The target is a DUF2927 domain-containing protein from Hymenobacteraceae. Its binding site spans a strand open to backbone pairing, a neighboring helix and several loops, one rich in phenylalanine.

Target sequence: MKKTFILFAFLSFLFTGCLTEEEEVTPELTQYDQSVISYFKEIGLGFFFGGSSEITRRWETDIKVYIEGTPTAENLSEFQKVRNEINALATNGFSIEVVSDKSQSNTTLFFGSVEQFSTLYPASAEVARVNLRAFSVWWNPSQEIYKSQIFIDNQQATATQQKSWTRGMLTGSIGLGQVSPTYSESIFYSKANTNTAFTQLDKDLIRLLYHPNMRIGLNKDEVGKVLENILLDEK

Starting minibinder, 85 residues: MKRVVVSEGNLSIRLDYDDDDDDDDRVQNARLQKNDGGDGHVLNFDLNNLDIDRDDFDLDDFDEDDQRRLIEYFRRRFPRFFAED

Backbone model:
Amino acid sequence: MKKTFILFAFLSFLFTGCLTEEEEVTPELTQYDQSVISYFKEIGLGFFFGGSSEITRRWETDIKVYIEGTPTAENLSEFQKVRNEINALATNGFSIEVVSDKSQSNTTLFFGSVEQFSTLYPASAEVARVNLRAFSVWWNPSQEIYKSQIFIDNQQATATQQKSWTRGMLTGSIGLGQVSPTYSESIFYSKANTNTAFTQLDKDLIRLLYHPNMRIGLNKDEVGKVLENILLDEK
Amino acid sequence: MKRVVVSEGNLSIRLDYDDDDDDDDRVQNARLQKNDGGDGHVLNFDLNNLDIDRDDFDLDDFDEDDQRRLIEYFRRRFPRFFAED
């Protein structure tokens, strides 16, 4: 009779021993990780196609934004929201800051009419006349982005368009400058859309481009290896 | 989505467009790139309102004549952008 209760207690100790199986994880790339790498190769290899232009480019200094034109309170609110989201995702010490003196800036962000923008920037006027938004990016021979210019119309565009473009143009100007038809909810979606938020995939591209172990000047094959190493180390 | 890339000298043009919508003569996105003094510069903009006549370009079989006409179109349409400073 008492021997049966001892057997139950012994089995209880055996169940305690199973806890060790939960501690051993062999890090592998998940299907989601493969999607991140693939999408990074679509979006994060510079701004154009062909040969040596398909390489990683990013800022190696902080972005200093001078805000121009006649921004609305909503324009400024969305800009600050996007800035804060990007700054939180960039773990290499990169940040986007606002400056009150244009001579201290390396980026201009213009909100206003096409005509106001065209008067201030005549060389860009012809593009602006057919387009309610645009961005320009400059990089040096070391492939470092060092200057940008962003235009967003706030007279003809809807409030939703202005939010979408604020997010998309600023994110493009940091080196995620491509577009893709692969994910319709992505801020990088290439077809007509009014997407106003980052997906998790979009956030991961920002984080990875501005990760401490990411480098400038990597081609498709080289960046694939770097991304695999980053993602495995994060497991 | 379809992409066309043309280059002449230090200038490059890229068009991205969707050939499966009911307004298939519309270009969705354009990029103009200049290379100058070892630096690069890209301008990205949306061309939904740009009146590109798709009958002037064979986007399925983009040849040297199509390339030349596309470059000529953009030079004529955006003369200040393509002008030297």
């Amino acid at each position: 009779m008492k021997k049966t209760f001892i057997l139950f207690a012994f089995l209880s100790f055996l169940f305690t021993g199973c806890l060790t199986e939960e501690e051993e994880v062999t890090p592998e790339l998940t299907q989601y990780d493969q999607s991140v790498i693939s999408y990074f190769k679509e979006i994060g290899l510079g701004f154009f196609f062909g040969g040596s232009s398909e390489i990683t480019r990013r800022w190696e200094t902080d972005i200093k934004v001078y805000i121009e034109g006649t921004p609305t309170a909503e324009n400024l609110s969305e800009f600050q929201k996007v800035r804060n989201e990007i700054n939180a995702l960039a773990t290499n010490g990169f940040s986007i800051e606002v400056v009150s003196d244009k001579s201290q800036s390396n980026t201009t962000l213009f909100f206003g009419s096409v005509e106001q923008f065209s008067t201030l920037y005549p060389a860009s006027a012809e593009v602006a006349r057919v387009n309610l938004r645009a961005f320009s990016v400059w990089w040096n021979p070391s492939q470092e982005i060092y200057k940008s210019q962003i235009f967003i119309d706030n007279q003809q565009a809807t409030a939703t368009q202005q939010k979408s473009w604020t997010r998309g143009m600023l994110t493009g100007s940091i080196g995620l400058g491509q577009v893709s038809p692969t994910y319709s909810e992505s801020i990088f979606y290439s077809k007509a859309n009014t997407n106003t938020a980052f997906t998790q995939l979009d956030k991961d591209l920002i984080r990875l481009l501005y990760h401490p172990n990411m480098r400038i000047g990597l081609n498709k094959d080289e960046v694939g290896k770097v991304l695999e190493n980053i993602l495995l180390d994060e497991k | 989505m379809k992409r066309v890339v043309v280059s002449e000298g230090n200038l490059s043009i890229r068009l991205d467009y969707d050939d499966d919508d009911d307004d298939d003569d519309r270009v969705q996105n354009a990029r103009l790139q200049k290379n100058d003094g070892g630096d690069g510069h890209v301008l990205n903009f949306d061309l939904n309102n740009l009146d590109i006549d798709r009958d002037d370009f064979d986007l399925d079989d983009f040849d040297e004549d199509d390339q030349r006409r596309l470059i000529e179109y953009f030079r004529r349409r955006f003369p200040r952008f393509f002008a030297e400073d």

Computation, not measurement, supplies every structure here and every verdict on whether a swap strengthens, weakens or maintains binding. Each variant is made from and compared with the current lead, initially the starting design.

## Position 31

What does R to L at position 31 do? This arginine in binder strand 3 rests against target F48 and hydrogen-bonds to Q178 and the backbones of F47 and G177.

The swap is predicted to destabilize the complex and is dropped. Leucine touches target F47 and F48, which probably cannot make up for the lost hydrogen bonds.

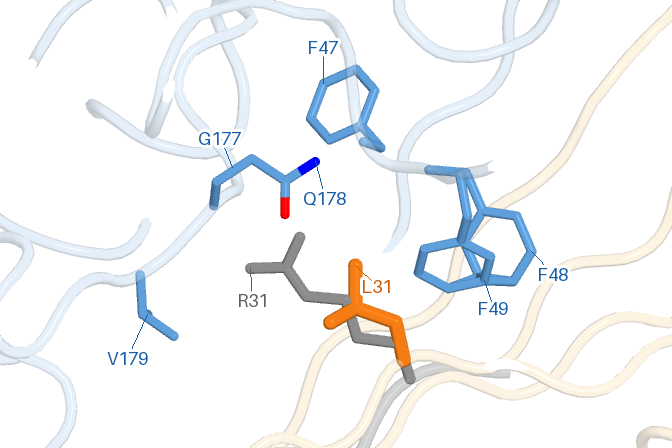
R to L at position 31 near target F47, F48, G177 and Q178, with the old side chain gray, the new one orange and target residues blue. These views use one predicted model apiece and draw its polar contacts as dashes; the description keeps to bonds found in a majority of the models.

## Position 42

How does V to M at position 42 fare? The valine, in binder strand 4, contacts target F47 and W139 and pairs with the backbone of V137.

Predicted binding is about the same, so valine stays. Methionine keeps these contacts and reaches target F135, suggesting room for a longer nonpolar side chain but little reward.

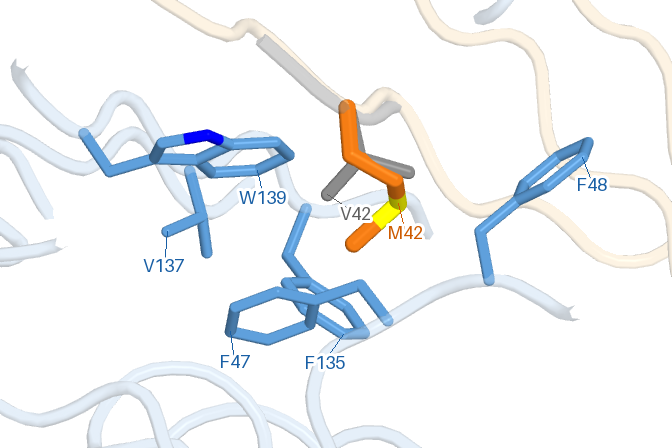
V to M at position 42, with target F47, F135, V137 and W139.

## Position 44

What follows from N to Q at position 44? This strand 4 asparagine lies against target F135, and their backbones hydrogen-bond.

The variant is about level by the score and is not kept. Glutamine preserves both interactions, probably because neither depends much on the extra carbon.

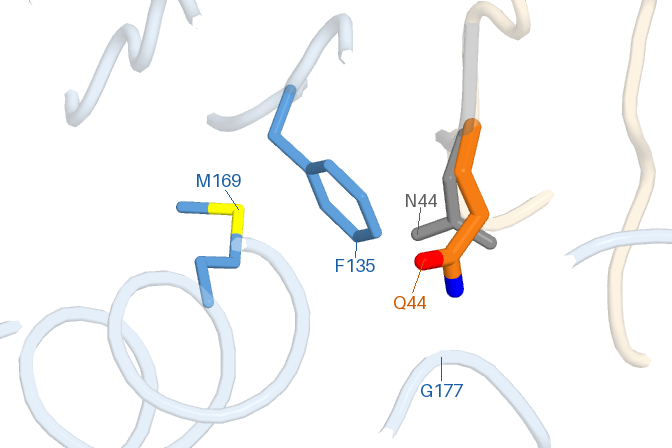
N to Q at position 44, with target F135, M169 and G177.

## Position 45, asparagine

What about N in place of an aromatic ring, F to N at position 45? The strand 4 phenylalanine nestles against target V127, N131 and A134.

This is a far poorer predicted binder, and it is discarded. Asparagine still touches target V127 and A134 and hydrogen-bonds to N131, but a small amide likely covers this largely nonpolar patch badly.

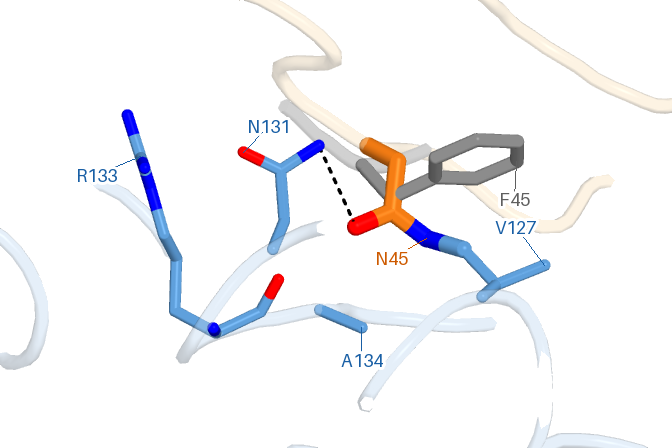
F to N at position 45, with target V127, N131 and A134.

## Position 45, aspartate

What happens with F to D at position 45? A negative charge replaces the ring that meets target V127, N131 and A134.

The variant is far inferior by the score, so phenylalanine remains. No reliable pose emerges, leaving its contacts unknown, though burying a charge here would plausibly be costly.

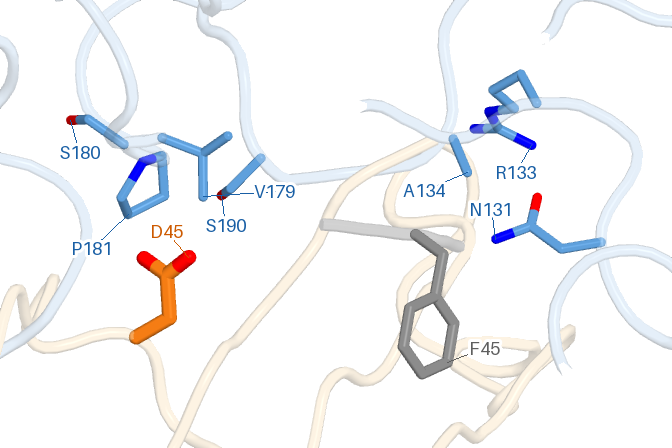
F to D at position 45, laid onto the earlier design's pose, with target N131, R133 and A134.

## Position 81

How does F to Q at position 81 compare? This binder loop residue only grazes target A123 and E126.

Predicted stability is essentially unchanged, and the current lead stands. Glutamine hydrogen-bonds to the target A123 backbone, while binder R80 trades a bond with target E126 for one with P122. This edge seems adaptable.

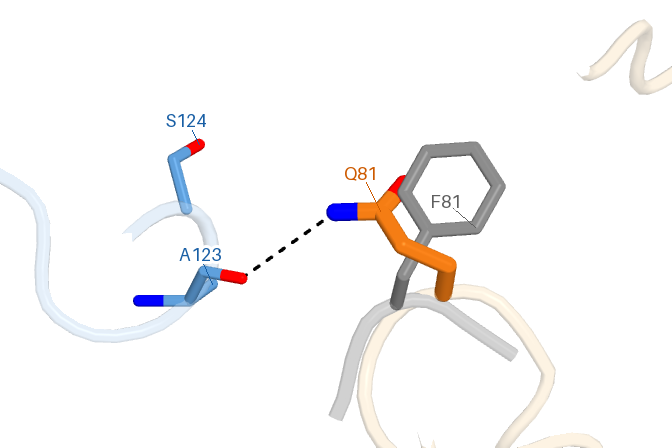
F to Q at position 81, with target A123 and S124.

## Positions 14 and 31

What comes of R to K at position 14 together with R to Y at position 31? Binder R14, in strand 2, contacts target F48 and F49 and hydrogen-bonds to Q178. Binder R31 touches target F48 and bonds to F47, G177 and Q178.

The pair is predicted to stabilize the complex and becomes the current lead. Lysine keeps its predecessor's contacts and adds a hydrogen bond to the target F47 backbone. Tyrosine sits against target G177 and bonds to its backbone, while binder N29 gains contacts with target R133 and V179. The two new side chains may share the polar work well, but neither can be credited alone.

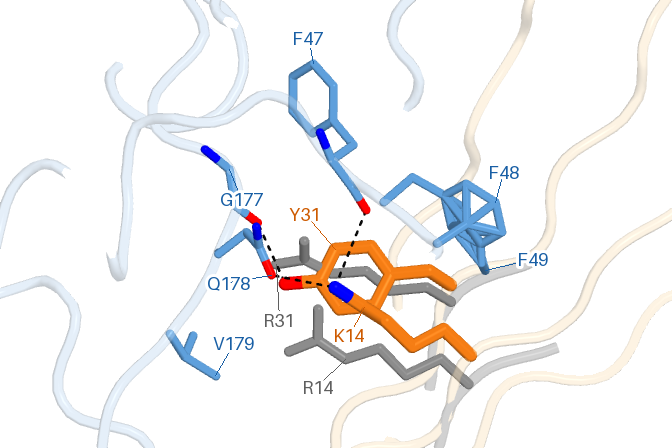
R to K at position 14 and R to Y at position 31, with target F47, F48, F49, G177 and Q178.

## Positions 45 and 46

How do F to V at position 45 and D to E at position 46 fare together? In strand 4, the phenylalanine contacts target V127 and N131, and the aspartate skims N131 and R133.

The variant is a poorer predicted binder and is set aside. Glutamate forms a salt bridge with target R133, but valine reaches only V127. Losing the ring may outweigh the charge pair, though the effects are not separated.

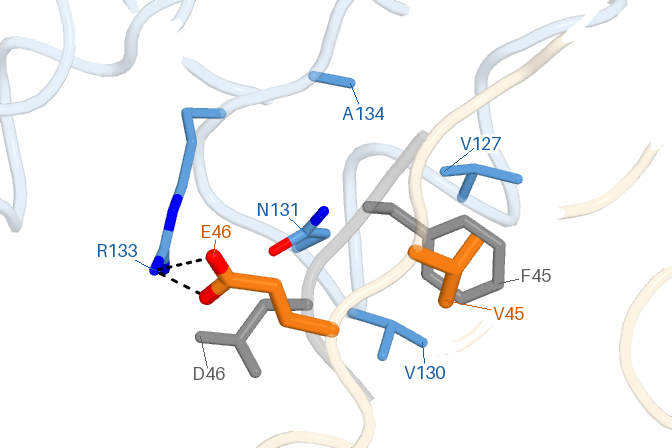
F to V at position 45 and D to E at position 46, with target V127, N131 and R133.

## Position 32

What does L to Y at position 32 do? This strand 3 leucine has no consistent contact with the target.

The result is inferior by the score, so leucine stays. Tyrosine makes no lasting contact either, and small gains and losses elsewhere offer no clear explanation.

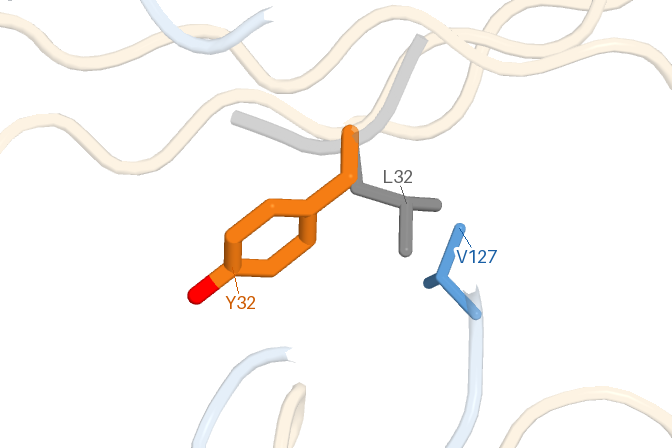
L to Y at position 32, with target V127.

## Positions 41 and 46

What follows from H to Y at position 41 plus D to L at position 46? In strand 4, the histidine hydrogen-bonds to target S136 and leans on W138, while the aspartate brushes N131 and R133.

Together they are predicted to destabilize the complex greatly, and both are dropped. Tyrosine retains target W138 but loses the S136 bond. Leucine touches target R133 and bonds through its backbone to N131. The missing histidine bond may matter, but neither swap is tested alone.

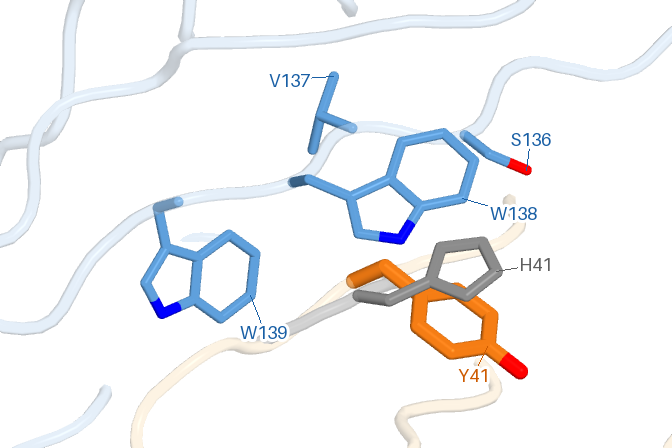
H to Y at position 41, with target S136 and W138.

## Position 13

What happens with I to F at position 13? The isoleucine, in strand 2, makes no persistent target contact.

The variant is a much poorer predicted binder and is discarded. Phenylalanine only brushes target F48, and binder V5, K14 and N29 lose contacts. The ring may disturb the binder's own packing.

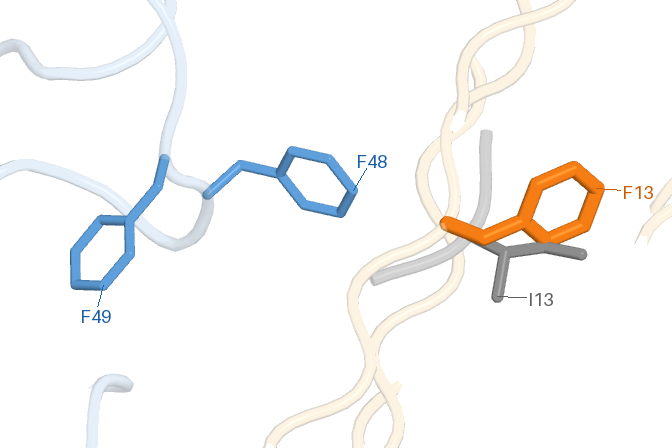
I to F at position 13, with target F48 and F49.

## Positions 13 and 81

How about I to L at position 13 with F to L at position 81? The isoleucine lacks a regular target partner, and the loop phenylalanine grazes target E126.

The combination is inferior by the score and is not kept. Binder L13 skims target F48, binder L81 meets target V127, and binder V5 loses target F49. Isoleucine's shape may help position the binder's strands, although the second swap clouds that reading.

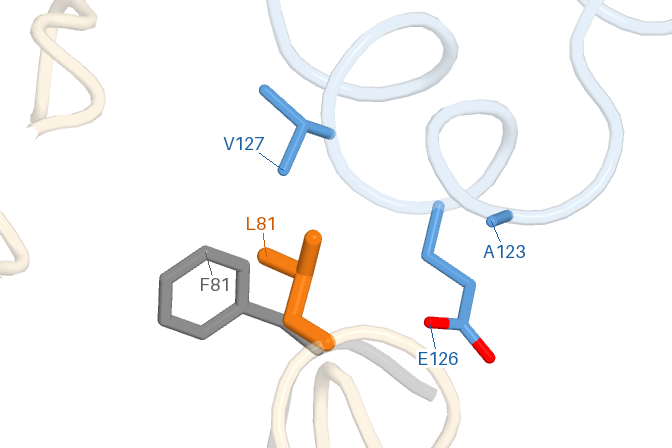
F to L at position 81, with target A123, E126 and V127.

## Position 45, histidine

What does F to H at position 45 do? The outgoing ring lies against target V127 and N131.

The swap is predicted to destabilize the complex sharply, so phenylalanine stays. Histidine touches target V127 and A134, while binder K14 and N29 lose hydrogen bonds. A ring alone seems insufficient when it is smaller and more polar.

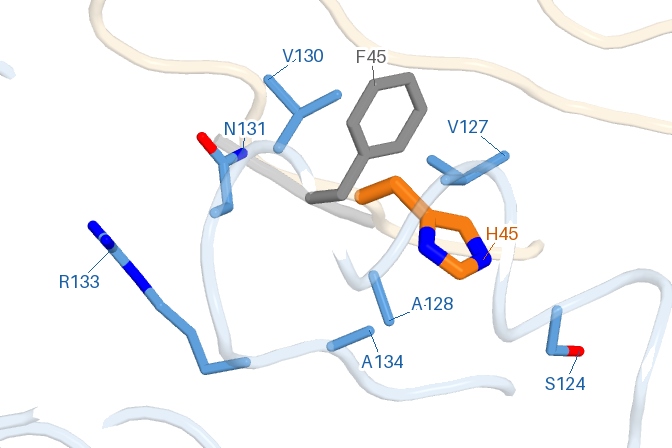
F to H at position 45, with target V127, N131 and A134.

## Position 33

How does Q to K at position 33 fare? This strand 3 glutamine rests on target F48 and W139.

The variant is a better predicted binder and becomes the current lead. Lysine lies against target F49 and W139, and binder V42 also gains target F49 as nearby contacts shift. A long chain with a positive tip may suit these aromatic rings.

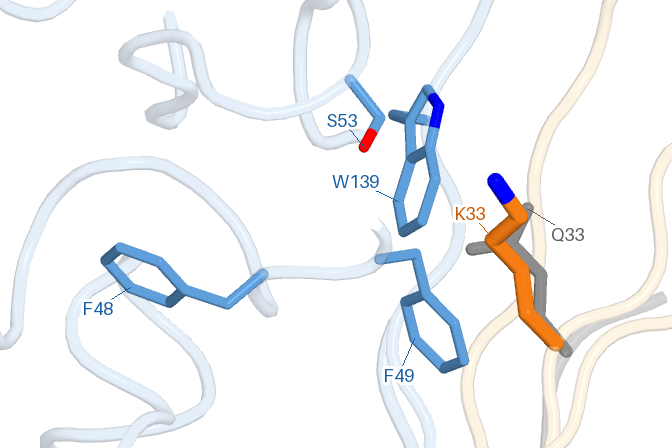
Q to K at position 33, with target F48, F49 and W139.

## Position 44, tyrosine

What comes of N to Y at position 44? In the current lead, this asparagine hydrogen-bonds to target R133, besides touching F135 and pairing with its backbone.

The variant is inferior by the score and is dropped. Tyrosine keeps both interactions with target F135 and reaches M169, but target R133 loses its bonds to this position and to binder N29. The added packing probably does not repay that loss.

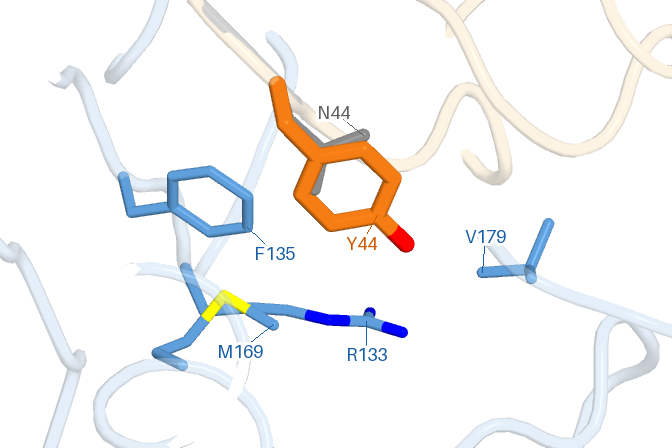
N to Y at position 44, with target R133, F135 and M169.

## What does this target want from a binder?

The best design carries R to K at position 14, R to Y at position 31 and Q to K at position 33. It is a far better predicted binder than the start, with a confidently modelled interface.

Final sequence: MKRVVVSEGNLSIKLDYDDDDDDDDRVQNAYLKKNDGGDGHVLNFDLNNLDIDRDDFDLDDFDEDDQRRLIEYFRRRFPRFFAED

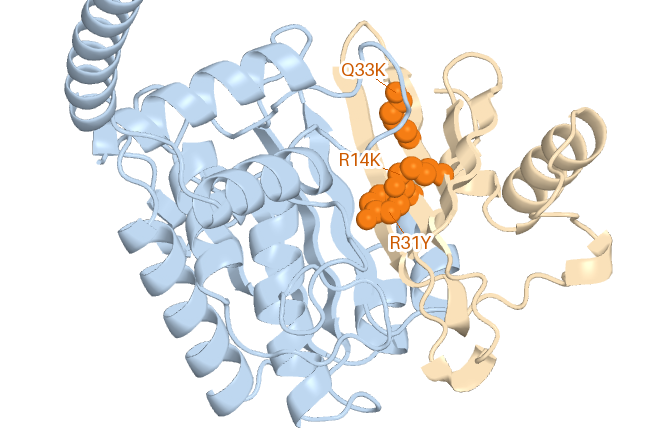
The final complex, with the target pale blue, the binder pale orange and side chains that differ from the start as orange spheres.

The predictions favor a binder strand whose G40, V42 and N44 pair with the backbones of target W139, V137 and F135. Along it, they favor a large nonpolar ring at position 45 against target V127, an amide at 44, and possibly histidine at 41 for target S136. Facing the target's loops, they favor binder K14 with Y31, combining packing with hydrogen bonds to the target backbone, and binder K33 against target F49 and W139.

Methionine at binder position 42 and glutamine at 44 or 81 appear tolerated without benefit. The predictions argue against smaller or polar residues at 45, leucine at 31, tyrosine at 44, and aromatic replacements at 13 and 32, even though those two positions scarcely meet the target.